The target is a DUF6482 family protein from Halopseudomonas.

Target sequence: MTLDELHKMASEGQIIELNVLSHEGSIYLVEAVLESRQEILKKEPGDKRPWTFRSFEEARRTLVEIPLETIDLIHHNVYDEIGPAGQSNAPKAPPMRLTYPLHT

Starting nanobody, numbered sequentially rather than by an antibody scheme: QVKLQQSGGGLVQPGGSLRLSCAASESISPLSRMGWYRQAPGNQRELVATIASDGSTRYADSVKGRFTISRDNAKNTVYLQMNNLEPGDTAVYYCNLNIVTSDLEEEDYWGQGTQVTVSS

Predicted starting complex, target first:
């Protein structure tokens, strides 16, 4: 899915979720969820390689014209299971999902 | 390459239950989405349920309240619990894994398919 396709589909009400996926804390990808599938944002039609971003804010800025109210950050952080204070193991928690406005 | 091995399925009476399993041959990246699709003869493959790496789930309207998707990340396995089965649930069920590889390429993997038949 390209940015132009994402814009069109969002304008048509076909986008259920818009997600930023954190890979190893340094690479960010964009996932669009439709009723019947999900697609990764790409620069060009037919690319196998995702459009990669260096931060959540870079991804959000690129998406600023997409007509959706929110965007979610899905953050996988295995080291946060230990906690900043070195706490004992809690029950294994799922990855963190945070909801942000897409437009400032 | 990742291989998906499906198990479960079979013949069941209306109102019955089945549990499908799908095991991935190697560890799944945190950018993965796993799910179940189904295809009846002459139809397109349709979404049944998906589960994201954060545990969030989505279901087709036709299965909401009857089917439950779950995953066991330690076993790289996804499950579909199917309750109160109806003849319209008769299809071949496919496990799907959509990942971004370590080479940062999107790849889509499918299981071999498992027949589910809800007989009259």
């Amino acid at each position: 899915m390209t940015l132009d396709e994402l814009h069109k589909m969002a304008s048509e009400g076909q986008i259920i979720e818009l997600n930023v996926l954190s890979h190893e804390g340094s690479i960010y990808l964009v996932e669009a969820v439709l009723e019947s599938r999900q697609e990764i944002l790409k620069k060009e039609p037919g690319d196998k390689r995702p459009w990669t971003f260096r931060s959540f804010e870079e991804a959000r800025r690129t998406l600023v014209e997409i007509p959706l109210e929110t965007i979610d950050l899905i953050h996988h952080n295995v080291y946060d299971e230990i906690g900043p204070a070195g706490q004992s193991n809690a029950p294994k928690a799922p990855p963190m999902r945070l909801t942000y406005p897409l437009h400032t | 390459q990742v291989k998906l091995q499906q198990s479960g399925g079979g013949l069941v009476q209306p109102g019955g239950s089945l549990r499908l399993s799908c095991a991935a041959s190697e560890s799944i990246s945190p950018l993965s989405r796993m799910g179940w699709y189904r295809q009846a003869p002459g139809n397109q493959r349709e979404l049944v349920a998906t589960i994201a790496s954060d545990g969030s789930t989505r279901y087709a309207d036709s299965v909401k309240g009857r089917f439950t998707i779950s995953r066991d990340n330690a076993k790289n396995t996804v499950y579909l619990q199917m309750n109160n089965l109806e003849p319209g649930d008769t299809a071949v069920y496919y496990c799907n894994l959509n990942i971004v590889t370590s080479d940062l390429e999107e790849e889509d993997y499918w299981g071999q398919g498992t027949q589910v038949t809800v007989s009259s």

All structures and binding outcomes described here are computed predictions, not measurements.

Trial 1: What does P30T/R58Q do? The binder's Pro30 rests against target His76 and hydrogen-bonds to it through the backbone, while binder Arg58 hydrogen-bonds to the backbone of target Glu35.

Prediction: The pair underperforms in silico, so the starting sequence remains the working design. No reliable bound structure emerges. Losing proline's rigidity or arginine's reach could be responsible.

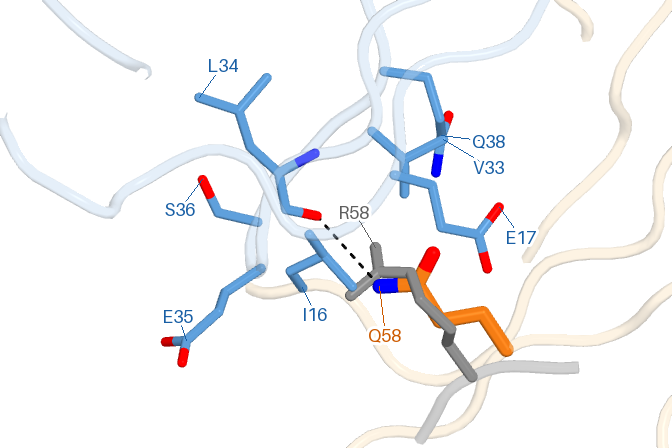
R58Q near target Ile16, Glu17 and Glu35, with the old side chain gray, the new one orange and target residues blue. Only one of the repeated predictions is pictured each time, with dashes for its possible hydrogen bonds; the text goes by what most predictions agree on, which may be fewer bonds.

Trial 2: The binder's Asp54, in CDR2, lies against target Pro95 and forms a salt bridge with target Arg97. How does D54L fare?

Prediction: It is far inferior by the score and is dropped. The binder cannot be placed with confidence, plausibly because leucine puts uncharged bulk where a small carboxylate met the arginine.

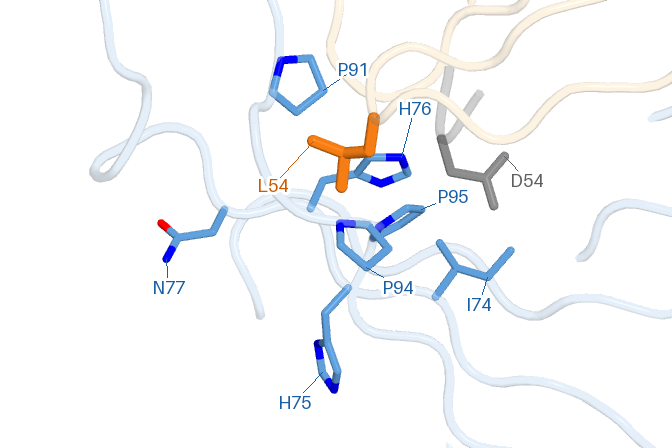
D54L near target Ile74, His76 and Pro95.

Trial 3: What follows from E106I in CDR3? The binder's Glu106 touches target Ile40, forms a salt bridge with Lys42 and shares a backbone hydrogen bond with Lys48.

Prediction: The swap comes out ahead and enters the working design. Ile106 keeps the backbone bond and nestles against target Ile40, Lys42, Arg49 and Pro50. Despite its charges, this patch offers plenty of hydrocarbon surface, and covering it may outweigh the lost salt bridge. Elsewhere, binder Arg33 gains a salt bridge to target Glu17, and binder Leu47 leaves target Ser36.

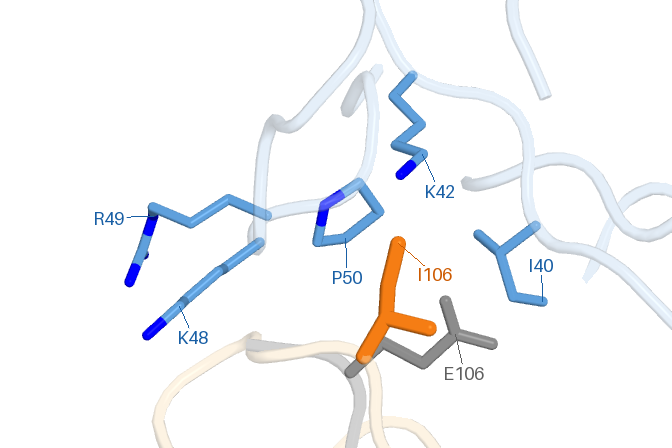
E106I among target Ile40, Lys42, Lys48, Arg49 and Pro50.

Trial 4: What about R33N/R58V? The binder's Arg33, in CDR1, forms salt bridges with target Glu17 and Glu31 and contacts Val33 and Gln38. Binder Arg58, in CDR2, now touches target Ile16 and also pairs with Glu17.

Prediction: These swaps are expected to destabilize the complex greatly and are discarded. The binding geometry is uncertain. Stripping positive charge from beside the target's glutamates is a likely cause, though the swaps cannot be judged separately.

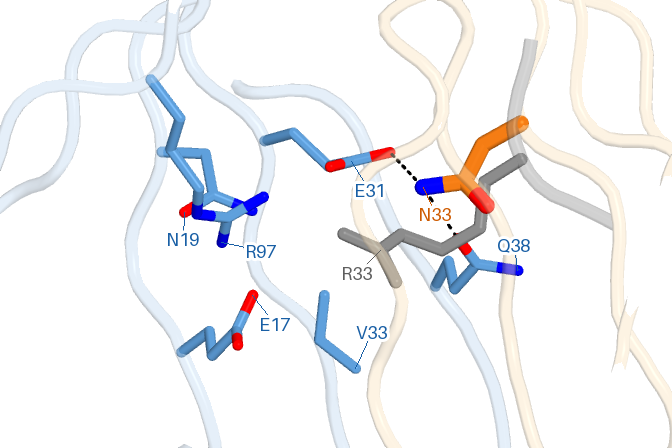
R33N near target Glu17, Glu31, Val33 and Gln38.

Trial 5: The binder's Ser56, in CDR2, hydrogen-bonds to target Arg97, and its Asn98, in CDR3, touches target Gln38. What does S56T/N98H bring?

Prediction: This variant is superior by the score, and both swaps are carried forward. Thr56 retains the hydrogen bond and also leans on target Arg97, perhaps thanks to its extra methyl group, while His98 stays against target Gln38. Among other shifts, binder Leu47 regains target Ser36 and binder Arg33 loses target Glu17. Either swap could account for the gain.

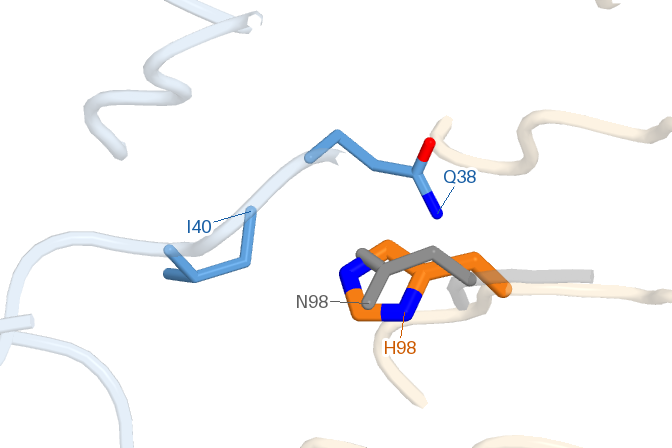
N98H beside target Gln38 and Ile40.

Trial 6: What happens with S102R, given that the binder's Ser102, in CDR3, has no lasting contact with the target?

Prediction: The result is about level, and the working design keeps serine. Arg102 finds no steady partner either, which probably explains the indifference.

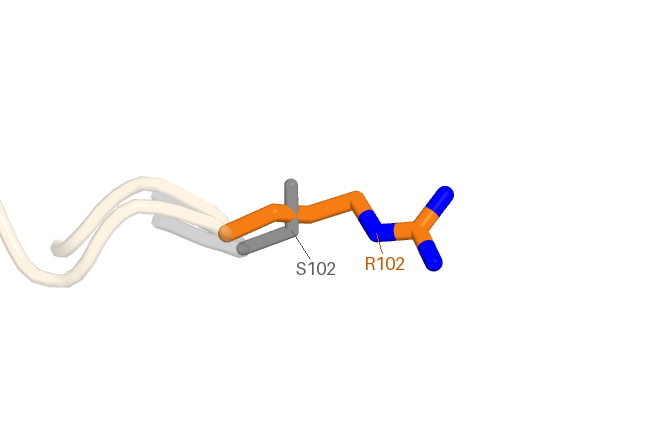
S102R, with no target residue close enough to be drawn.

Trial 7: How does CDR2 respond to A52V/R58L? The binder's Ala52 only grazes target Arg97, while its Arg58 touches target Ile16 and hydrogen-bonds to the backbone of Glu35.

Prediction: The pair comes out behind and is set aside. Val52 makes no steady contact. Leu58 lies against target Ile16, Glu17 and Val33, but its side chain cannot donate a hydrogen bond. Binder Asp54 also loses its packing against target Arg97. The new nonpolar contacts seemingly fail to repay these losses.

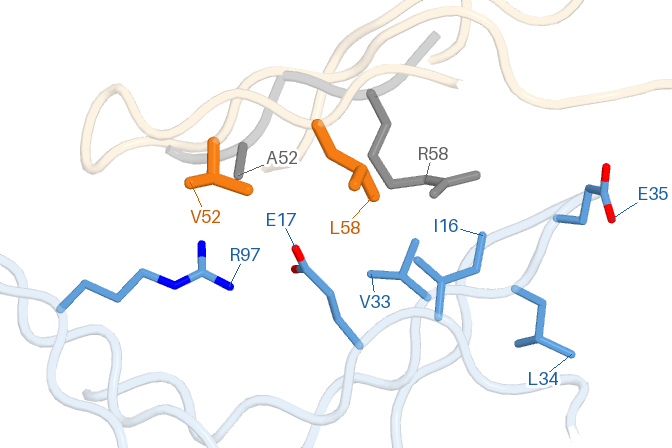
A52V/R58L near target Ile16, Glu17, Val33, Glu35 and Arg97.

Trial 8: What is the effect of D54E, which lengthens the side chain by a carbon? The binder's Asp54 sits against target Pro95 and Arg97, forming a salt bridge with the latter.

Prediction: It underperforms heavily in silico, so aspartate stays. Glu54 keeps the salt bridge and touches target Ile74 and Pro95, but binder Leu31 loses target Leu21, and binder Arg58 loses its bond to target Glu35. Charge alone appears insufficient, and the longer side chain may push the binder out of register.

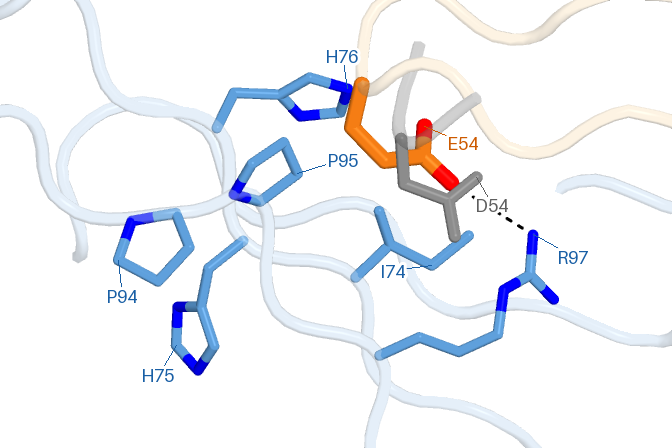
D54E near target Ile74, Pro95 and Arg97.

Trial 9: And D54E/I106A? The binder's Asp54 pairs with target Arg97, while its Ile106 covers target Ile40, Lys42 and Pro50 and shares a backbone bond with Lys48.

Prediction: Far inferior by the score, the combination is not kept. It yields no dependable structure. D54E was already very costly alone, so any further price for alanine's smaller surface is unknown.

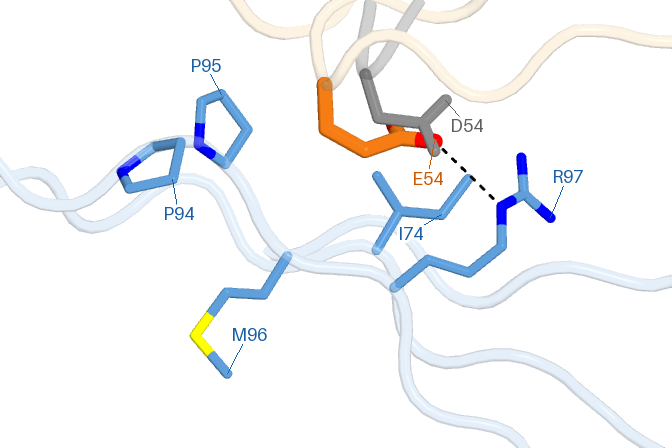
D54E near target Ile74, Pro94, Pro95 and Arg97.

Trial 10: What comes of D54R/L104W? The binder's Asp54 has its salt bridge to target Arg97, and its Leu104, in CDR3, touches target Ile27.

Prediction: The variant falls far behind and is dropped, with no trustworthy placement on the target. Arg54 would probably repel target Arg97. The effect of the bulky tryptophan cannot be separated from that charge reversal.

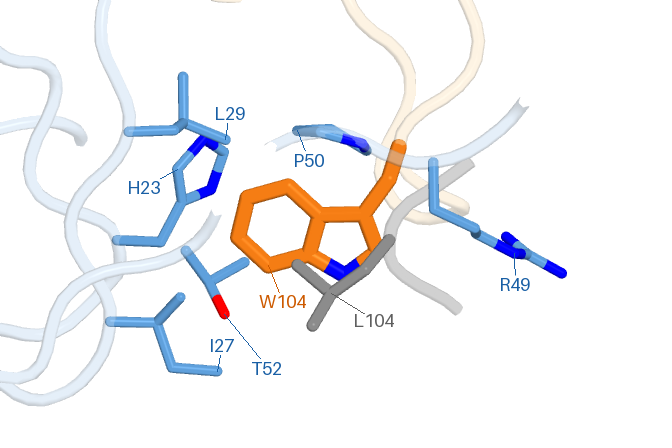
L104W near target His23, Ile27, Pro50 and Thr52.

Trial 11: The binder's Arg33 forms a salt bridge with target Glu31, touches Gln38 and lies near the like-charged Arg97. What does R33K do?

Prediction: Lysine is expected to destabilize the complex severely, and arginine stays. No reliable contacts can be read. Since the charge is unchanged, the site probably depends on the reach or hydrogen-bonding geometry of arginine's flat guanidinium group.

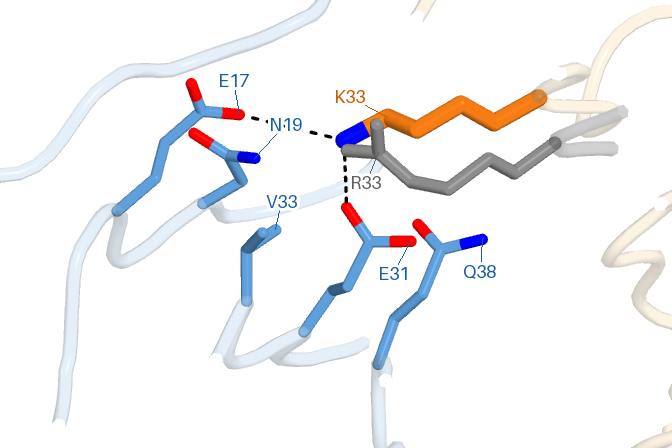
R33K near target Glu17, Glu31 and Gln38.

Trial 12: How does L31P/S102R fare? The binder's Leu31, in CDR1, rests on target Leu21 and His23, and its Ser102 has no steady partner.

Prediction: The pair outperforms the working design in silico and is adopted. Pro31 preserves leucine's contacts, and Arg102 now forms a salt bridge with target Glu24. Binder Ser53 gains a hydrogen bond to target His76, as does the backbone of binder Val100 to target His23. Because S102R alone made little difference, proline may be shaping CDR1 so that the neighboring loops, including the new arginine, can engage.

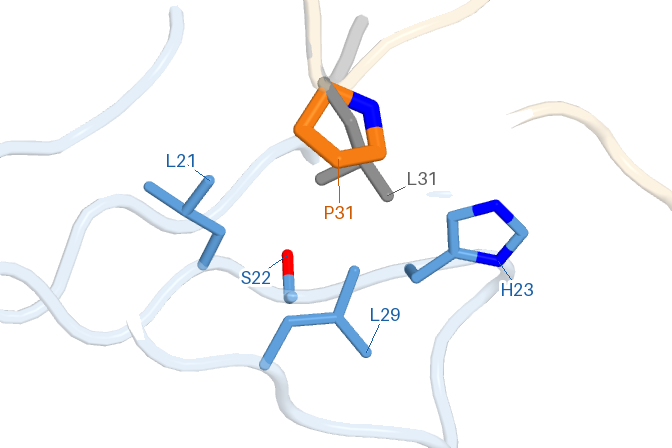
L31P beside target Leu21, Ser22, His23 and Leu29.

Trial 13: What does R33K do in this updated working design, where the binder's Arg33 still pairs with target Glu31 and touches Gln38?

Prediction: Once more it comes out far behind, lacks a credible bound structure and is discarded. The repeat strengthens the inference that arginine's shape matters here.

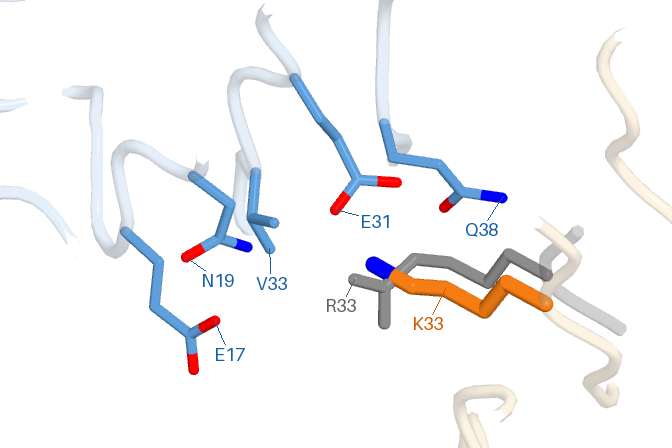
R33K near target Asn19, Glu31, Val33 and Gln38.

Trial 14: The binder's Glu105, in CDR3, only brushes target Lys48 and Arg49. What happens with E105Y?

Prediction: The swap is predicted to stabilize the complex and joins the working design. Tyr105 lies along both target residues and hydrogen-bonds to Arg49. A broad ring with a polar tip seems to suit these long basic side chains better than an opposite charge that scarcely engages them.

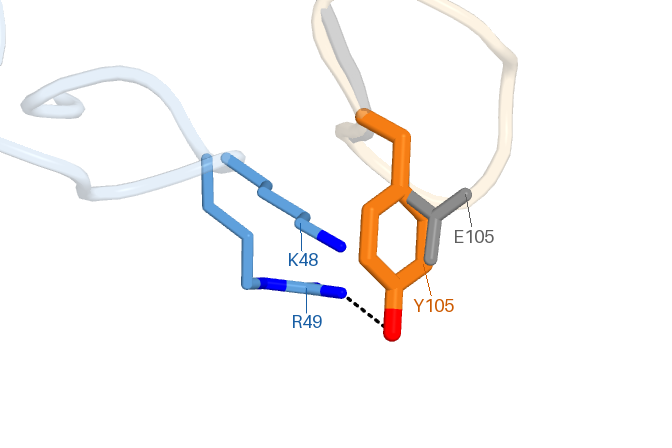
E105Y beside target Lys48 and Arg49.

Trial 15: What about V100N in CDR3? The binder's Val100 sits among target His23, Leu29, Ile40 and Pro50, with its backbone hydrogen-bonded to His23.

Prediction: The variant is far inferior by the score, so valine is retained. Its position on the target is unresolved. A polar amide in this largely nonpolar spot would likely shed water without finding replacement hydrogen bonds.

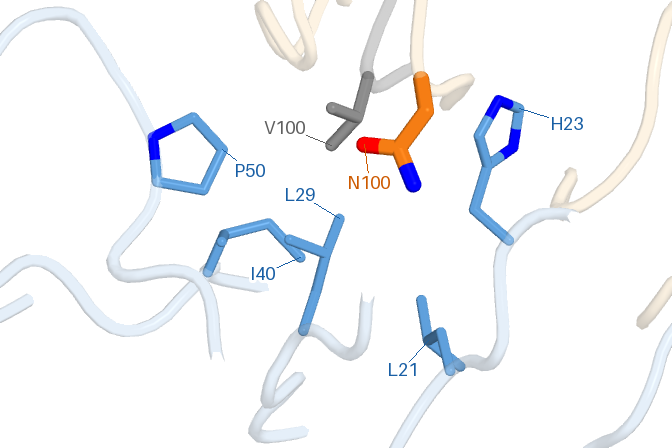
V100N among target His23, Leu29, Ile40 and Pro50.

Trial 16: The binder's Pro31 touches target Leu21 and His23. What does P31Y change?

Prediction: The two designs are roughly tied in silico, and proline stays. Tyr31 adds contacts with target Ser22 and Leu29 and a hydrogen bond to the backbone of Ile27. However, binder Val100 and Thr101 lose their backbone bonds to target His23, so gains in CDR1 may be canceled in CDR3.

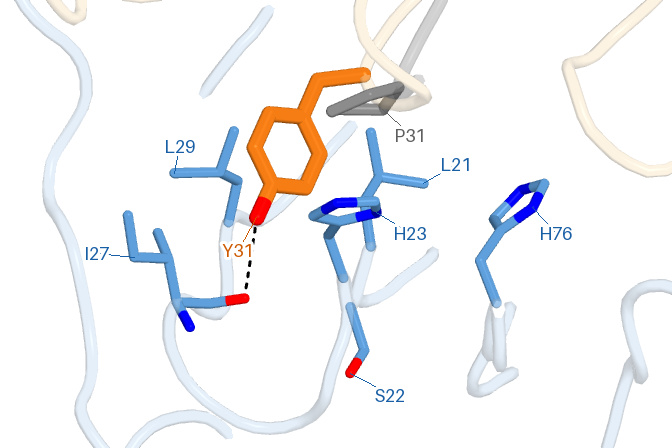
P31Y near target Leu21, Ser22, His23, Ile27 and Leu29.

Trial 17: How does I106Y fare? The binder's Ile106 contacts target Ile40, Lys42, Lys48, Arg49 and Pro50, and shares a backbone hydrogen bond with Lys48.

Prediction: It underperforms by a wide margin in silico and is dropped. Tyr106 touches only target Glu39 and Ile40, the backbone bond disappears, and binder Val100 pulls away from target Ile40 and Pro50. The ring is probably too large for the site and displaces part of CDR3.

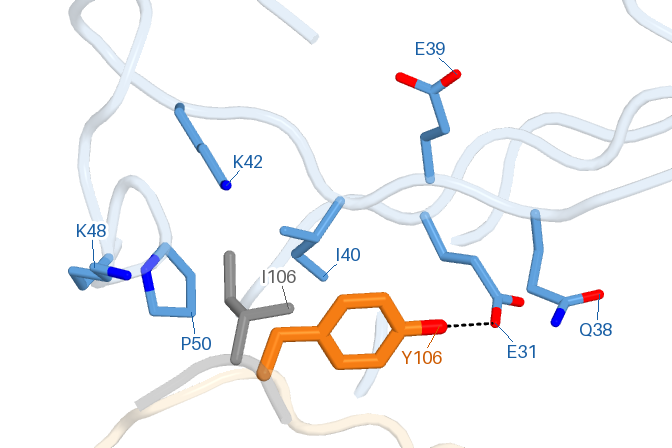
I106Y near target Glu39, Ile40, Lys42, Lys48 and Pro50.

Trial 18: What results from N96E, at the base of CDR3, where the binder's Asn96 just skims target Gln38?

Prediction: The outcome is essentially unchanged, and the swap is not taken up. Glu96 hydrogen-bonds to target Gln38, but that bond may merely offset the cost of drawing a carboxylate out of water.

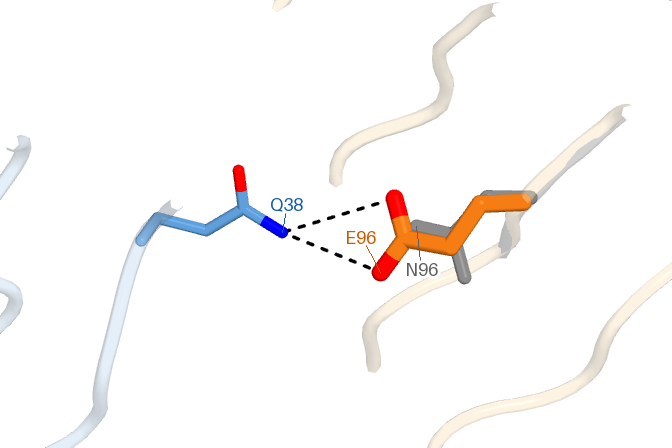
N96E beside target Gln38.

Which design is best overall? It is the working design carrying L31P/S56T/N98H/S102R/E105Y/I106 in place of the starting residues, the last from E106I. It comes out far ahead of the start in the prediction, with a confidently modelled interface.

Final sequence: QVKLQQSGGGLVQPGGSLRLSCAASESISPPSRMGWYRQAPGNQRELVATIASDGTTRYADSVKGRFTISRDNAKNTVYLQMNNLEPGDTAVYYCNLHIVTRDLYIEDYWGQGTQVTVSS

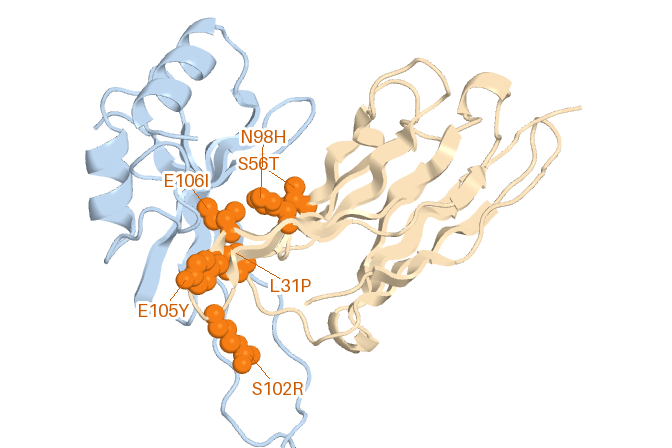
The final complex, with the target pale blue, the binder pale orange and side chains that differ from the start as orange spheres.

What does this target want from a binder? The predictions favor precisely shaped charges: arginine at binder position 33, facing target Glu31, and aspartate at 54, facing target Arg97. In CDR3 they favor compact, branched nonpolar side chains, with binder Val100 and Ile106 covering the surface around target Ile40 and Pro50 while their backbones hydrogen-bond to target His23 and Lys48, respectively. They also favor tyrosine at 105, laid against target Lys48 and Arg49.

Binder Pro31 with Arg102, and Thr56 with His98, are favored as pairs. Binder Arg58 seems worth keeping, although it was only ever replaced alongside another residue.

The predictions argue against even charge-preserving swaps at binder positions 33 and 54, a polar amide at 100 and a large aromatic ring at 106. Extra contacts, such as those of binder Tyr31 or Glu96, do not by themselves bring a predicted gain in binding.